# Fitting a nanobody to a bacterial ABM domain protein

This site poses a mixed chemical problem: acidic side chains project from a helix, hydrophobic residues lie across neighboring helices and strands, and one strand carries basic groups. A binder has to cover the oily surface while compensating any charged group it strips of water.

The target is a bacterial ABM domain-containing protein: MSLKLIATLTFPADQQDKAQEVLVELIEKSQADQGCLQYECFAVDKNVAEGEPVPEGDFVVLEEWWDEEALDVHVASEHFQAFLGAFAEGEIGLKIQRLNKLD

The starting binder is a nanobody: EVQLVESGGGLVQPGGSLRLSCAASGRTDSVFYMGWFRQAPGKGRELVASISTSGTRTYYPDSVEGRFTISRDNAKRMVYLQMNSLRAEDTAVYYCAAGFGPLDSRSYLYWGQGTQVTVSS

This is the structural model for those sequences.
């Protein structure tokens, strides 16, 4: 059974442009990883009415992988490690939701 | 936002056994791997075992394979390291970690405070 997940990423306010640049490069290389069925990244729309809470997160990645092994290989890849290494400890906020398809 | 607390370290004789425990709390569903790393004085952190949060994949370096076993209890949010046939070179501070895994310490985002294991006659 494939592994389907949503990753929500948060970065420091003064690093949003850098994060976007690094993420764009990560997307292209991740889509080429063996076992990648989906890798699409979106910026969270922060334009909300005055007084409404700002949505959580800066970017969201929709991912699907053949299995856990494919994800392990992706995490070990040069491009994923370069993404992690572009930021200091604690600069990347991460939330993961694992999804089960409704029949 | 995962908190990790290790326990079970201590002094043990060569050839002995010890079981380490790691209690996890917080957003444990936001990580893919839990692992144990160790650090001896003057050395870097070395992976000794990791396990996927599904429990289906485990990794061990050659230095501990066959002697150490990682396991987990999802209901109790616990990760364990059973250490058998301990040797003097296993002396280190052992850290529980959680993150992307499976092997590289840089892929682990959350770390416990460590528990000392000393193997000495």
């Amino acid at each position: 059974m494939s592994l389907k997940l949503i990753a929500t990423l948060t970065f420091p306010a003064d690093q949003q442009d850098k994060a976007q640049e690094v993420l764009v490069e990560l997307i292209e290389k991740s889509q080429a990883d063996q076992g990648c069925l989906q890798y699409e990244c979106f910026a969270v729309d922060k334009n909300v009415a005055e007084g409404e809470p700002v949505p959580e997160g800066d970017f969201v990645v929709l991912e699907e992988w053949w299995d856990e092994e494919a994800l392990d290989v992706h995490v070990a890849s040069e491009h994923f490690q370069a993404f992690l290494g572009a930021f200091a400890e604690g600069e990347i906020g991460l939330k993961i939701q694992r999804l089960n398809k409704l029949d | 936002e995962v908190q990790l607390v290790e326990s079970g370290g201590g002094l043990v004789q060569p050839g002995g056994s010890l079981r380490l425990s790691c209690a996890a709390s917080g957003r444990t569903d936001s990580v893919f791997y839990m692992g144990w790393f160790r650090q001896a004085p003057g050395k870097g952190r070395e992976l000794v075992a990791s396990i996927s949060t599904s429990g289906t994949r485990t990794y061990y370096p050659d230095s501990v394979e066959g002697r150490f076993t990682i396991s987990r209890d999802n209901a109790k949010r616990m990760v364990y390291l059973q250490m058998n046939s301990l040797r003097a070179e296993d002396t280190a501070v052992y850290y529980c970690a959680a993150g992307f895994g499976p092997l590289d310490s840089r892929s682990y985002l959350y770390w416990g405070q460590g528990t000392q294991v000393t193997v000495s006659s």

Residues are numbered sequentially along each chain, not by an antibody scheme. All structures here are computed rather than measured, as is every verdict on whether a mutation strengthens binding, weakens it or leaves it alone.

Initially, the binder's CDR2 loop faces the acidic target residues E68, E69 and D72. CDR1 reaches from that helix to the strand bearing target K95 and I96, while CDR3 covers target V75, F80 and L94. Each round mutates the template, meaning the best binder so far.

## Round 1: Y33→L and S52→R

What happens with leucine at 33 in CDR1 and arginine at 52 in CDR2?

Result: The pair is predicted to be harmless but no better, so the template stays. Serine only grazes target E68, whereas R52 forms salt bridges with target E68 and D72. However, Y33's hydrogen bond and binder R57's salt bridge to target D72 disappear, as does binder S107's bond to target Q81. Gains and losses may cancel.

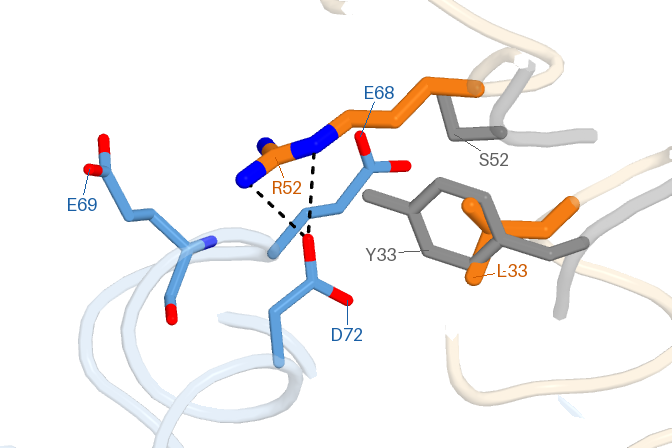
S52→R and Y33→L, with old side chains gray, new ones orange, and target E68, E69 and D72 blue. The close-ups each come from a single predicted structure, whose polar contacts are dashed; the description keeps to bonds found in a majority of the models.

## Round 2: S30→R and R57→Y

How does the binder respond when CDR1 gains an arginine and CDR2 trades one for tyrosine?

Result: It is predicted to bind worse. In the template, S30 skims the target strand, and R57 lies against target E68 and E69 while pairing with D72. Removing a positive charge there may be costly, but the variant cannot be placed reliably.

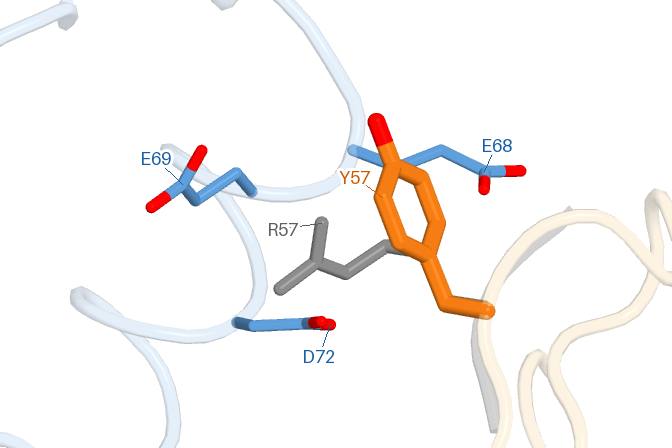
R57→Y laid onto the template's pose, near target E68, E69 and D72.

## Round 3: F32→K and T56→K

What do lysines at CDR1 position 32 and CDR2 position 56 do?

Result: They are predicted to impair binding. F32 normally rests on target L5, L71 and I96, and T56 hydrogen-bonds to target E68. No dependable structure emerges, though burying a charge among hydrophobic residues is a plausible penalty.

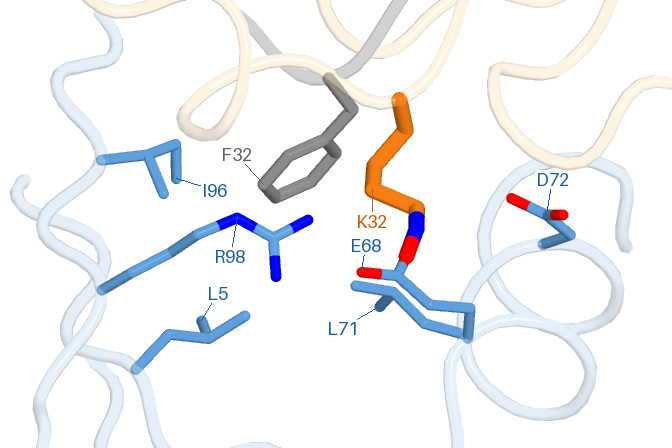
F32→K among target L5, L71, I96 and their neighbors.

## Round 4: S30→L and F100→V

What follows from aliphatic side chains at 30 in CDR1 and 100 in CDR3?

Result: Binding is predicted to stay about level, and the template is kept. L30 meets target Q97. V100 retains target V75 but exchanges F80 and L94 for I96. The binder resettles, bringing its P102 against target V75 and its R106 against target L84, which may offset lost hydrogen bonds to target E68 and Q81.

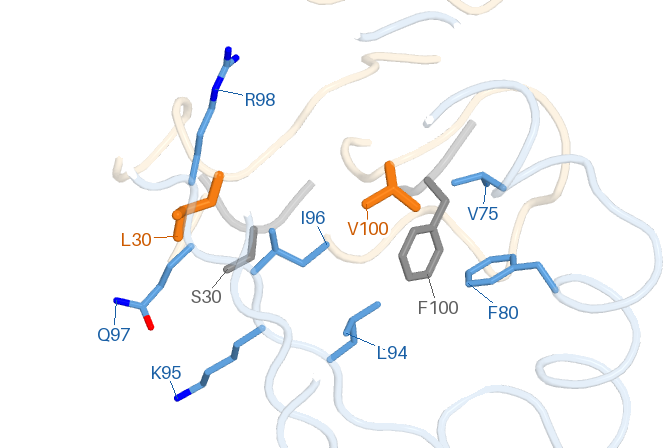
F100→V and S30→L with target V75, F80 and the strand from L94 to R98.

## Round 5: F32→L and Y59→E

How does a smaller hydrophobe in CDR1 fare alongside an acid in CDR2?

Result: The combination is predicted to destabilize the complex. It replaces the ring touching target L5, L71 and I96, and the tyrosine bonded to target D72. Glutamate could repel that aspartate, although the new geometry is uncertain and neither mutation is isolated.

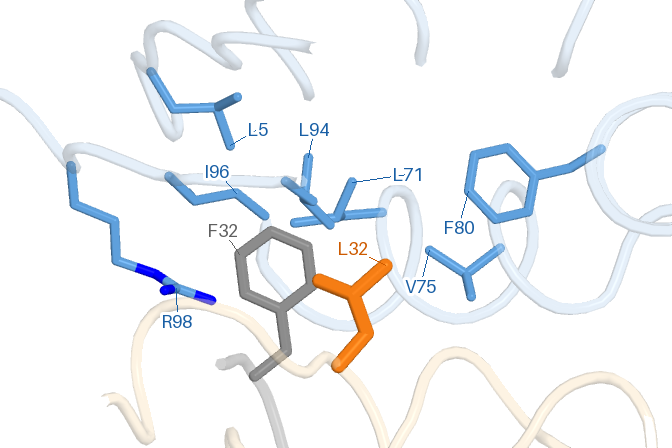
F32→L beside target residues including L5, L71 and I96.

## Round 6: R57→K and F100→N

What if CDR2's arginine becomes lysine and CDR3's phenylalanine becomes asparagine?

Result: This is predicted to be harmful, with no trustworthy pose. Lysine keeps the charge that pairs with target D72, so suspicion falls more on asparagine, a polar substitute for the ring covering target V75, F80 and L94.

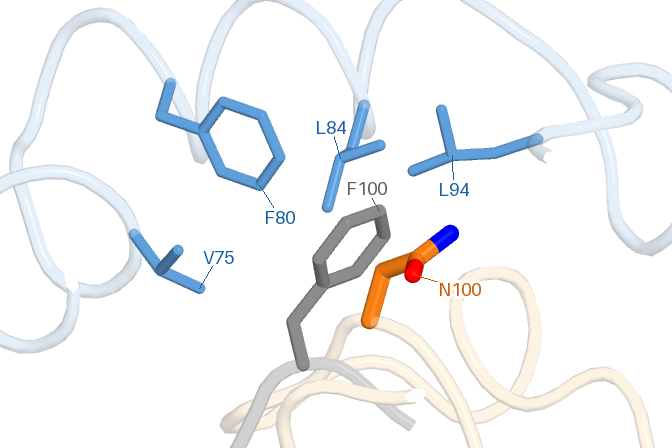
F100→N facing target V75, F80, L84 and L94.

## Round 7: D29→M and Y59→R

What comes of methionine at 29 in CDR1 and arginine at 59 in CDR2?

Result: The variant is predicted to bind worse. D29 makes only glancing contact with target I96, and Y59 hydrogen-bonds to target D72. Arginine would seem to suit that acid, and without a credible pose the contacts do not explain the decline.

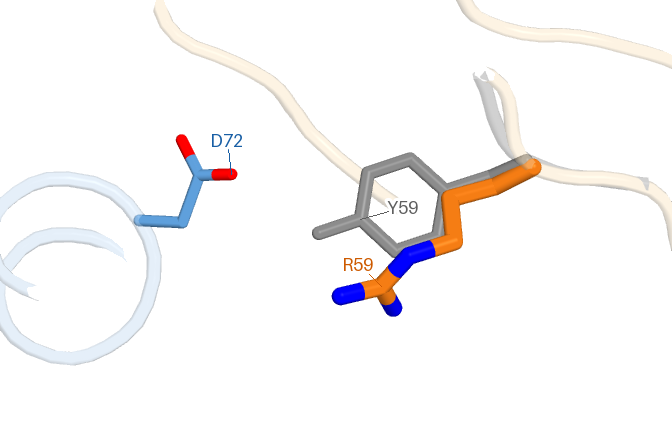
Y59→R overlaid on the template's pose beside target D72.

## Round 8: S107→E and L109→V

How does CDR3 take an added acid and a shorter hydrophobe?

Result: Together they are predicted to impair binding. S107 hydrogen-bonds to target Q81, and L109 leans on target L94. Glutamate may disrupt the former contact and valine fall short of the latter, but their placement is unresolved.

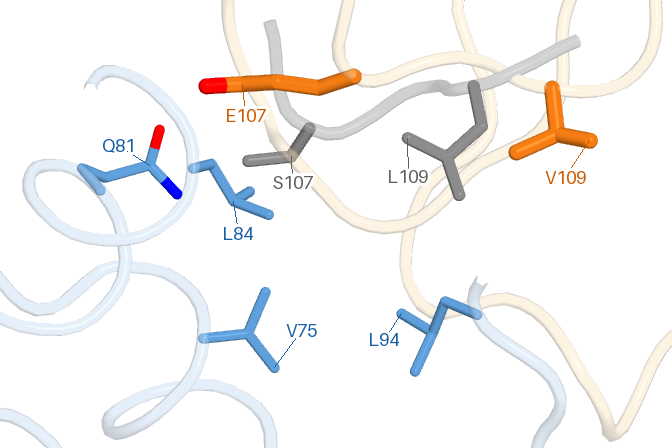
S107→E and L109→V with target V75, Q81, L84 and L94.

## Round 9: F100→G

What happens when CDR3 position 100 has no side chain?

Result: This single mutation is predicted to destabilize the complex, leaving no well-defined arrangement. Glycine offers nothing to cover target V75, F80 and L94, and may also loosen the loop.

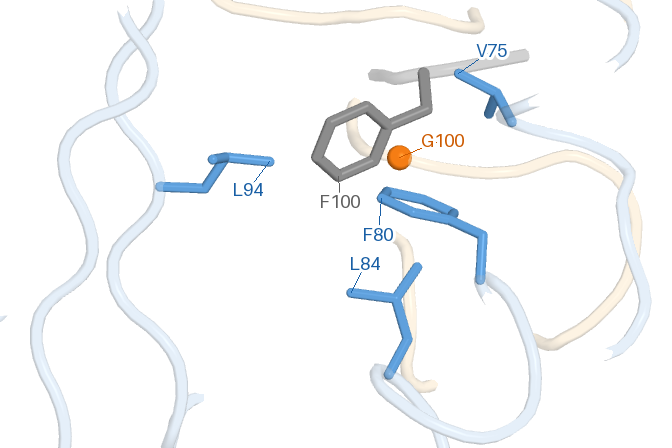
F100→G opposite target V75, F80, L84 and L94.

## Round 10: S52→K and R57→H

How do lysine at 52 and histidine at 57 behave in CDR2?

Result: They are predicted to be harmful. Lysine adds a charge near target E68, but histidine, mostly neutral, probably cannot replace R57's salt bridge to target D72. The model is too uncertain to show whether lysine finds a partner.

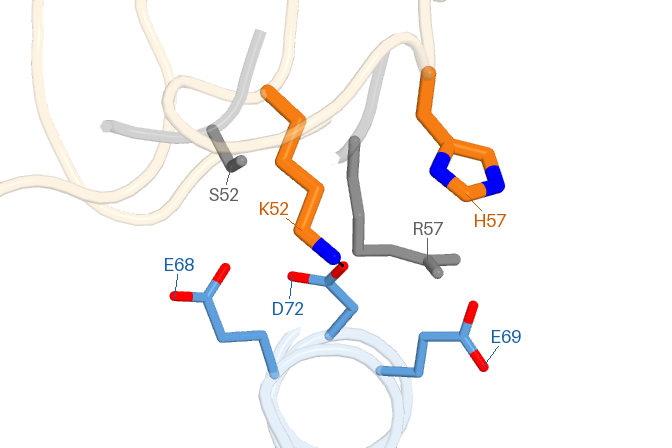
S52→K and R57→H near target E68, E69 and D72.

## Round 11: D104→N

Does neutralizing this CDR3 aspartate matter?

Result: The mutation is predicted to be harmless, with no gain, and is not kept. Position 104 loses its faint contact with target Q81 and the binder moves. Its F32 leaves target L5 for V75, while its Y33 also meets target V75 and now bonds to the backbone of D72. The charge appears dispensable.

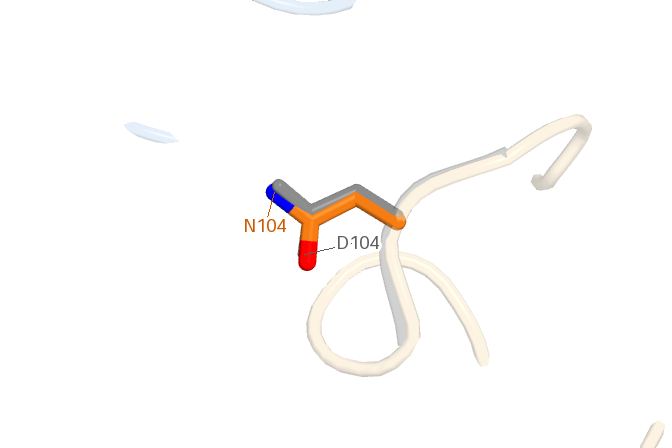
D104→N, with the old binder laid onto the new pose and no target residue near enough to draw.

## Round 12: F100→H

What does a polar ring do at CDR3 position 100?

Result: Histidine is predicted to impair binding, and no reliable pose is found. Since valine was tolerated alongside S30→L, target V75, F80 and L94 probably need a hydrophobic partner more than a ring as such.

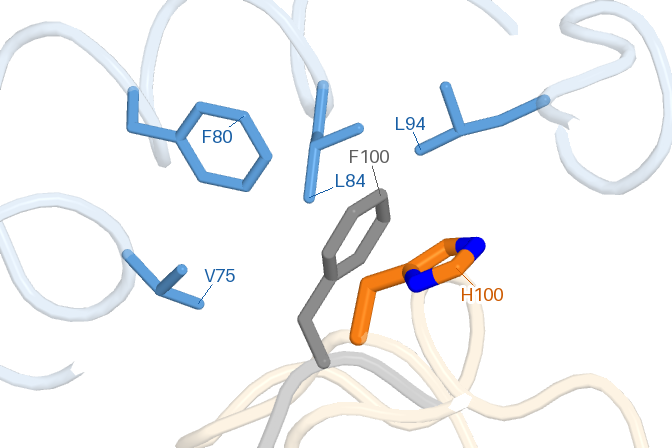
F100→H alongside target V75, F80, L84 and L94.

## Round 13: S52→R

What does arginine at CDR2 position 52 do on its own?

Result: The variant is predicted to bind far better and becomes the template. Where serine hardly reaches target E68, the long, positive arginine forms salt bridges with target E68, E69 and D72, although binder R57 gives up its own bridge. Round 1 differs only by Y33→L, so losing that tyrosine apparently cancelled the benefit.

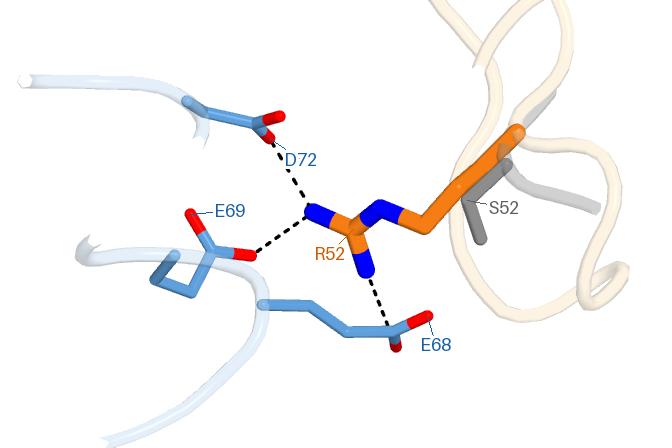
S52→R facing target E68, E69 and D72.

## Round 14: Y33→H and R106→K

What follows from histidine at 33 in CDR1 and lysine at 106 in CDR3?

Result: The pair is predicted to be very harmful. K106, like arginine, only brushes target Q81 and L84. H33 still hydrogen-bonds to target D72 but loses tyrosine's close packing. Binder F100 gains target I96, yet hydrogen bonds to target I96 and E68 and a contact with K95 vanish. Read with round 1, this suggests that tyrosine's larger ring matters.

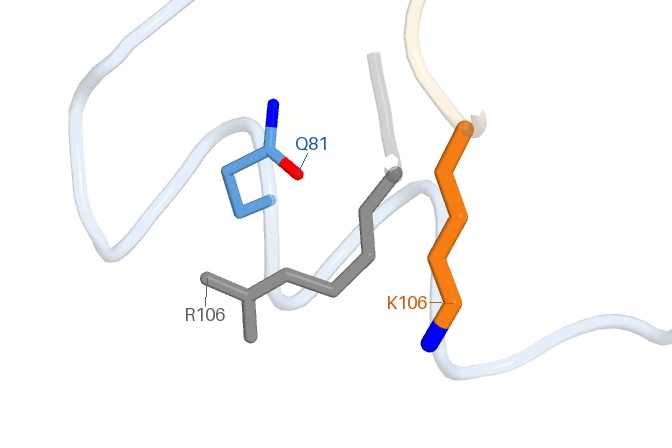
R106→K near target Q81.

## Round 15: F100→L and R106→Y

What if CDR3 loses a ring at 100 and gains one at 106?

Result: The exchange is predicted to destabilize the complex. Y106 lies against target Q81 and L84 and hydrogen-bonds to Q81 and the V75 backbone, while binder S107 loses its bond to target Q81. L100 keeps target V75 and F80 and gains I96, but releases L84 and L94, both touched by F100 in this template. The losses may outweigh the new bonds.

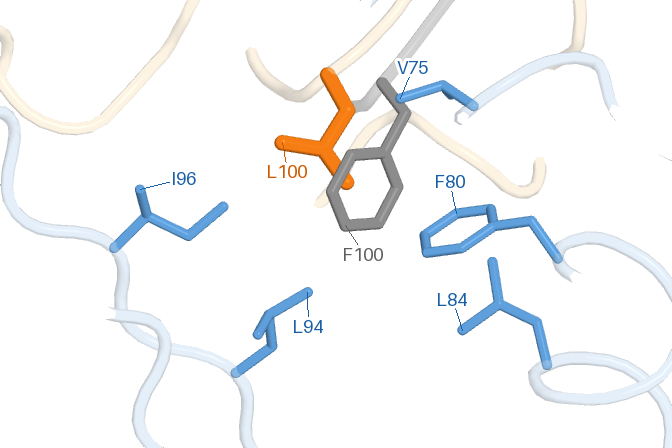
F100→L among target V75, F80, L84, L94 and I96.

## Round 16: S54→H

How does CDR2 respond to a bulkier residue at 54?

Result: Histidine is predicted to impair binding severely. Serine's hydrogen bond to target E68 gives way to a contact with target R98. Target E68 also loses its links to binder R52 and T56, and binder F32 parts from target L5. The ring seems to disturb the whole polar network.

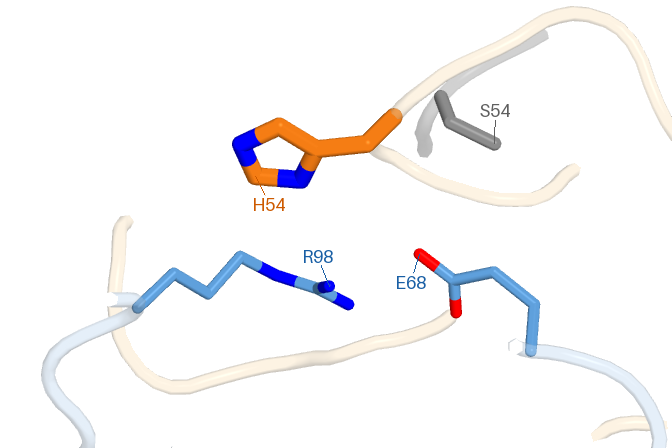
S54→H with target E68 and R98.

## Round 17: F32→L and R106→G

What does trimming side chains in both CDR1 and CDR3 do?

Result: It is predicted to improve binding, and both mutations enter the template. L32 keeps target L71 and I96 but lets go of L5 and R98, while G106 remains peripheral. Binder S30 now uses its backbone to bond with the backbone of target I96, framework R45 pairs with target E89, and binder L109 reaches target I92. Binder R27 loses target K95, and binder R52 its bridge to target E69.

Smaller side chains may allow a better overall fit, though neither earns sole credit. F32→L also appeared in round 5, making Y59→E the likelier problem there.

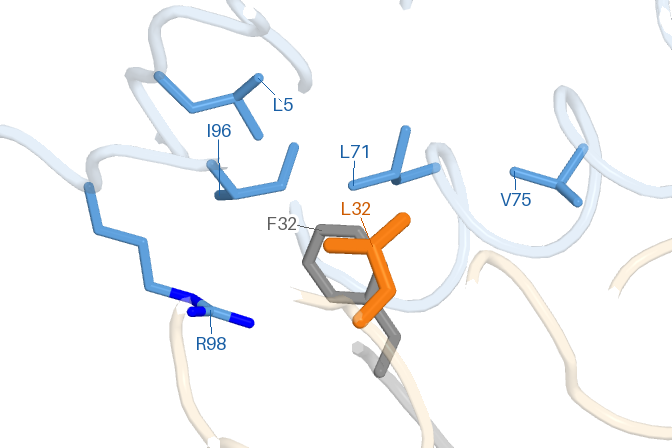
F32→L beside target L5, L71, V75, I96 and R98.

## Round 18: S30→D and F100→Y

How do aspartate at 30 in CDR1 and tyrosine at 100 in CDR3 fare?

Result: They are predicted to stabilize the complex and are carried forward. Both preserve existing contacts: D30 with target K95 and the I96 backbone, Y100 with target V75, F80, L84 and L94. The backbone of binder V31 gains a hydrogen bond to target R98. Aspartate may complement this basic strand, but the two contributions cannot be separated.

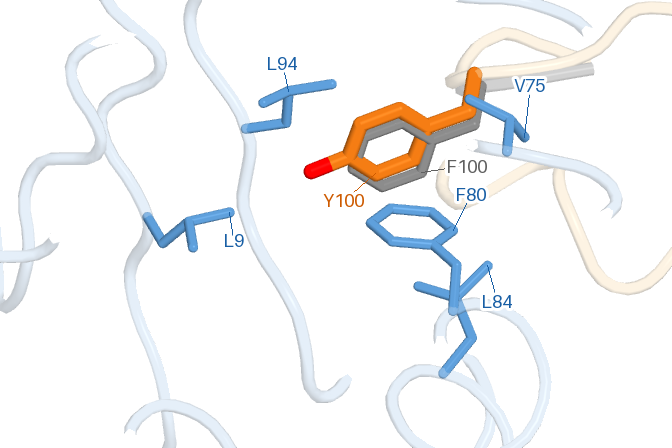
F100→Y with target L9, V75, F80, L84 and L94.

## Round 19: D29→R and Y100→W

What comes of reversing a CDR1 charge while enlarging the CDR3 ring?

Result: The variant is predicted to bind far worse, so the template stands. W100 adds target L9 and I92 to tyrosine's contacts, and binder Y59 gains a bond to target D72. R29 keeps the backbone hydrogen bond to target R98, but both it and binder R52 now sit close to that positive charge. Repulsion is a likely cause, though tryptophan's bulk may contribute.

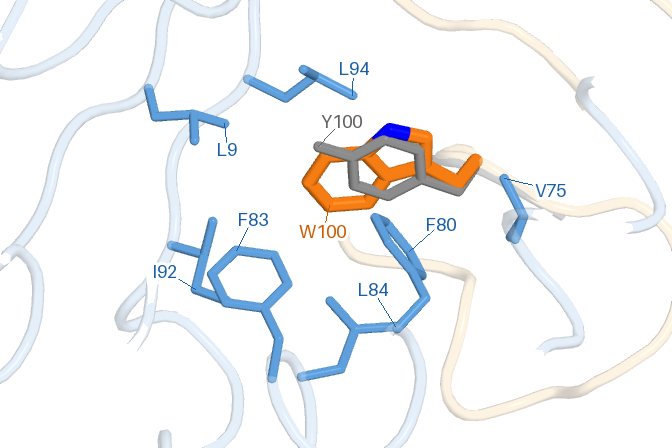
Y100→W among target L9, V75, F80, F83, L84, I92 and L94.

## The final design

The best design carries S30→D, F32→L, S52→R, F100→Y and R106→G. It is predicted to bind far better than the starting nanobody, with a confidently modelled interface.

Final sequence: EVQLVESGGGLVQPGGSLRLSCAASGRTDDVLYMGWFRQAPGKGRELVASIRTSGTRTYYPDSVEGRFTISRDNAKRMVYLQMNSLRAEDTAVYYCAAGYGPLDSGSYLYWGQGTQVTVSS

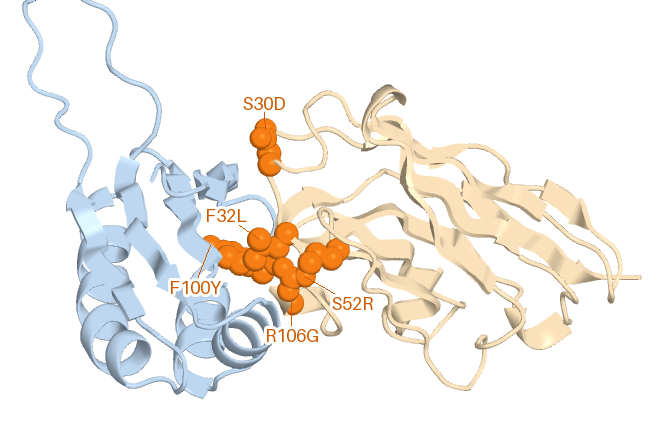
The final complex, with the target pale blue, the binder pale orange and the mutated side chains as orange spheres.

## What this target wants

At the target's acidic helix, the predictions favor arginine at binder position 52, the clearest single gain. They also favor retaining binder Y33 against target D72 and a small serine at 54. Every variant replacing binder R57 or Y59 fares worse, though each carries a second mutation.

Over the hydrophobic surface, they favor tyrosine or phenylalanine at binder position 100, supported by leucines at 32 and 109. Along the basic strand, the favored design has aspartates at 29 and 30, with CDR1 backbone hydrogen bonds to target I96 and R98.

The predictions argue against glycine or histidine at 100 and histidine at 54. Paired mutations suggest also avoiding lysine at 32, an acid near target D72 and positive charge beside target R98. Extra contacts alone do not ensure better predicted binding.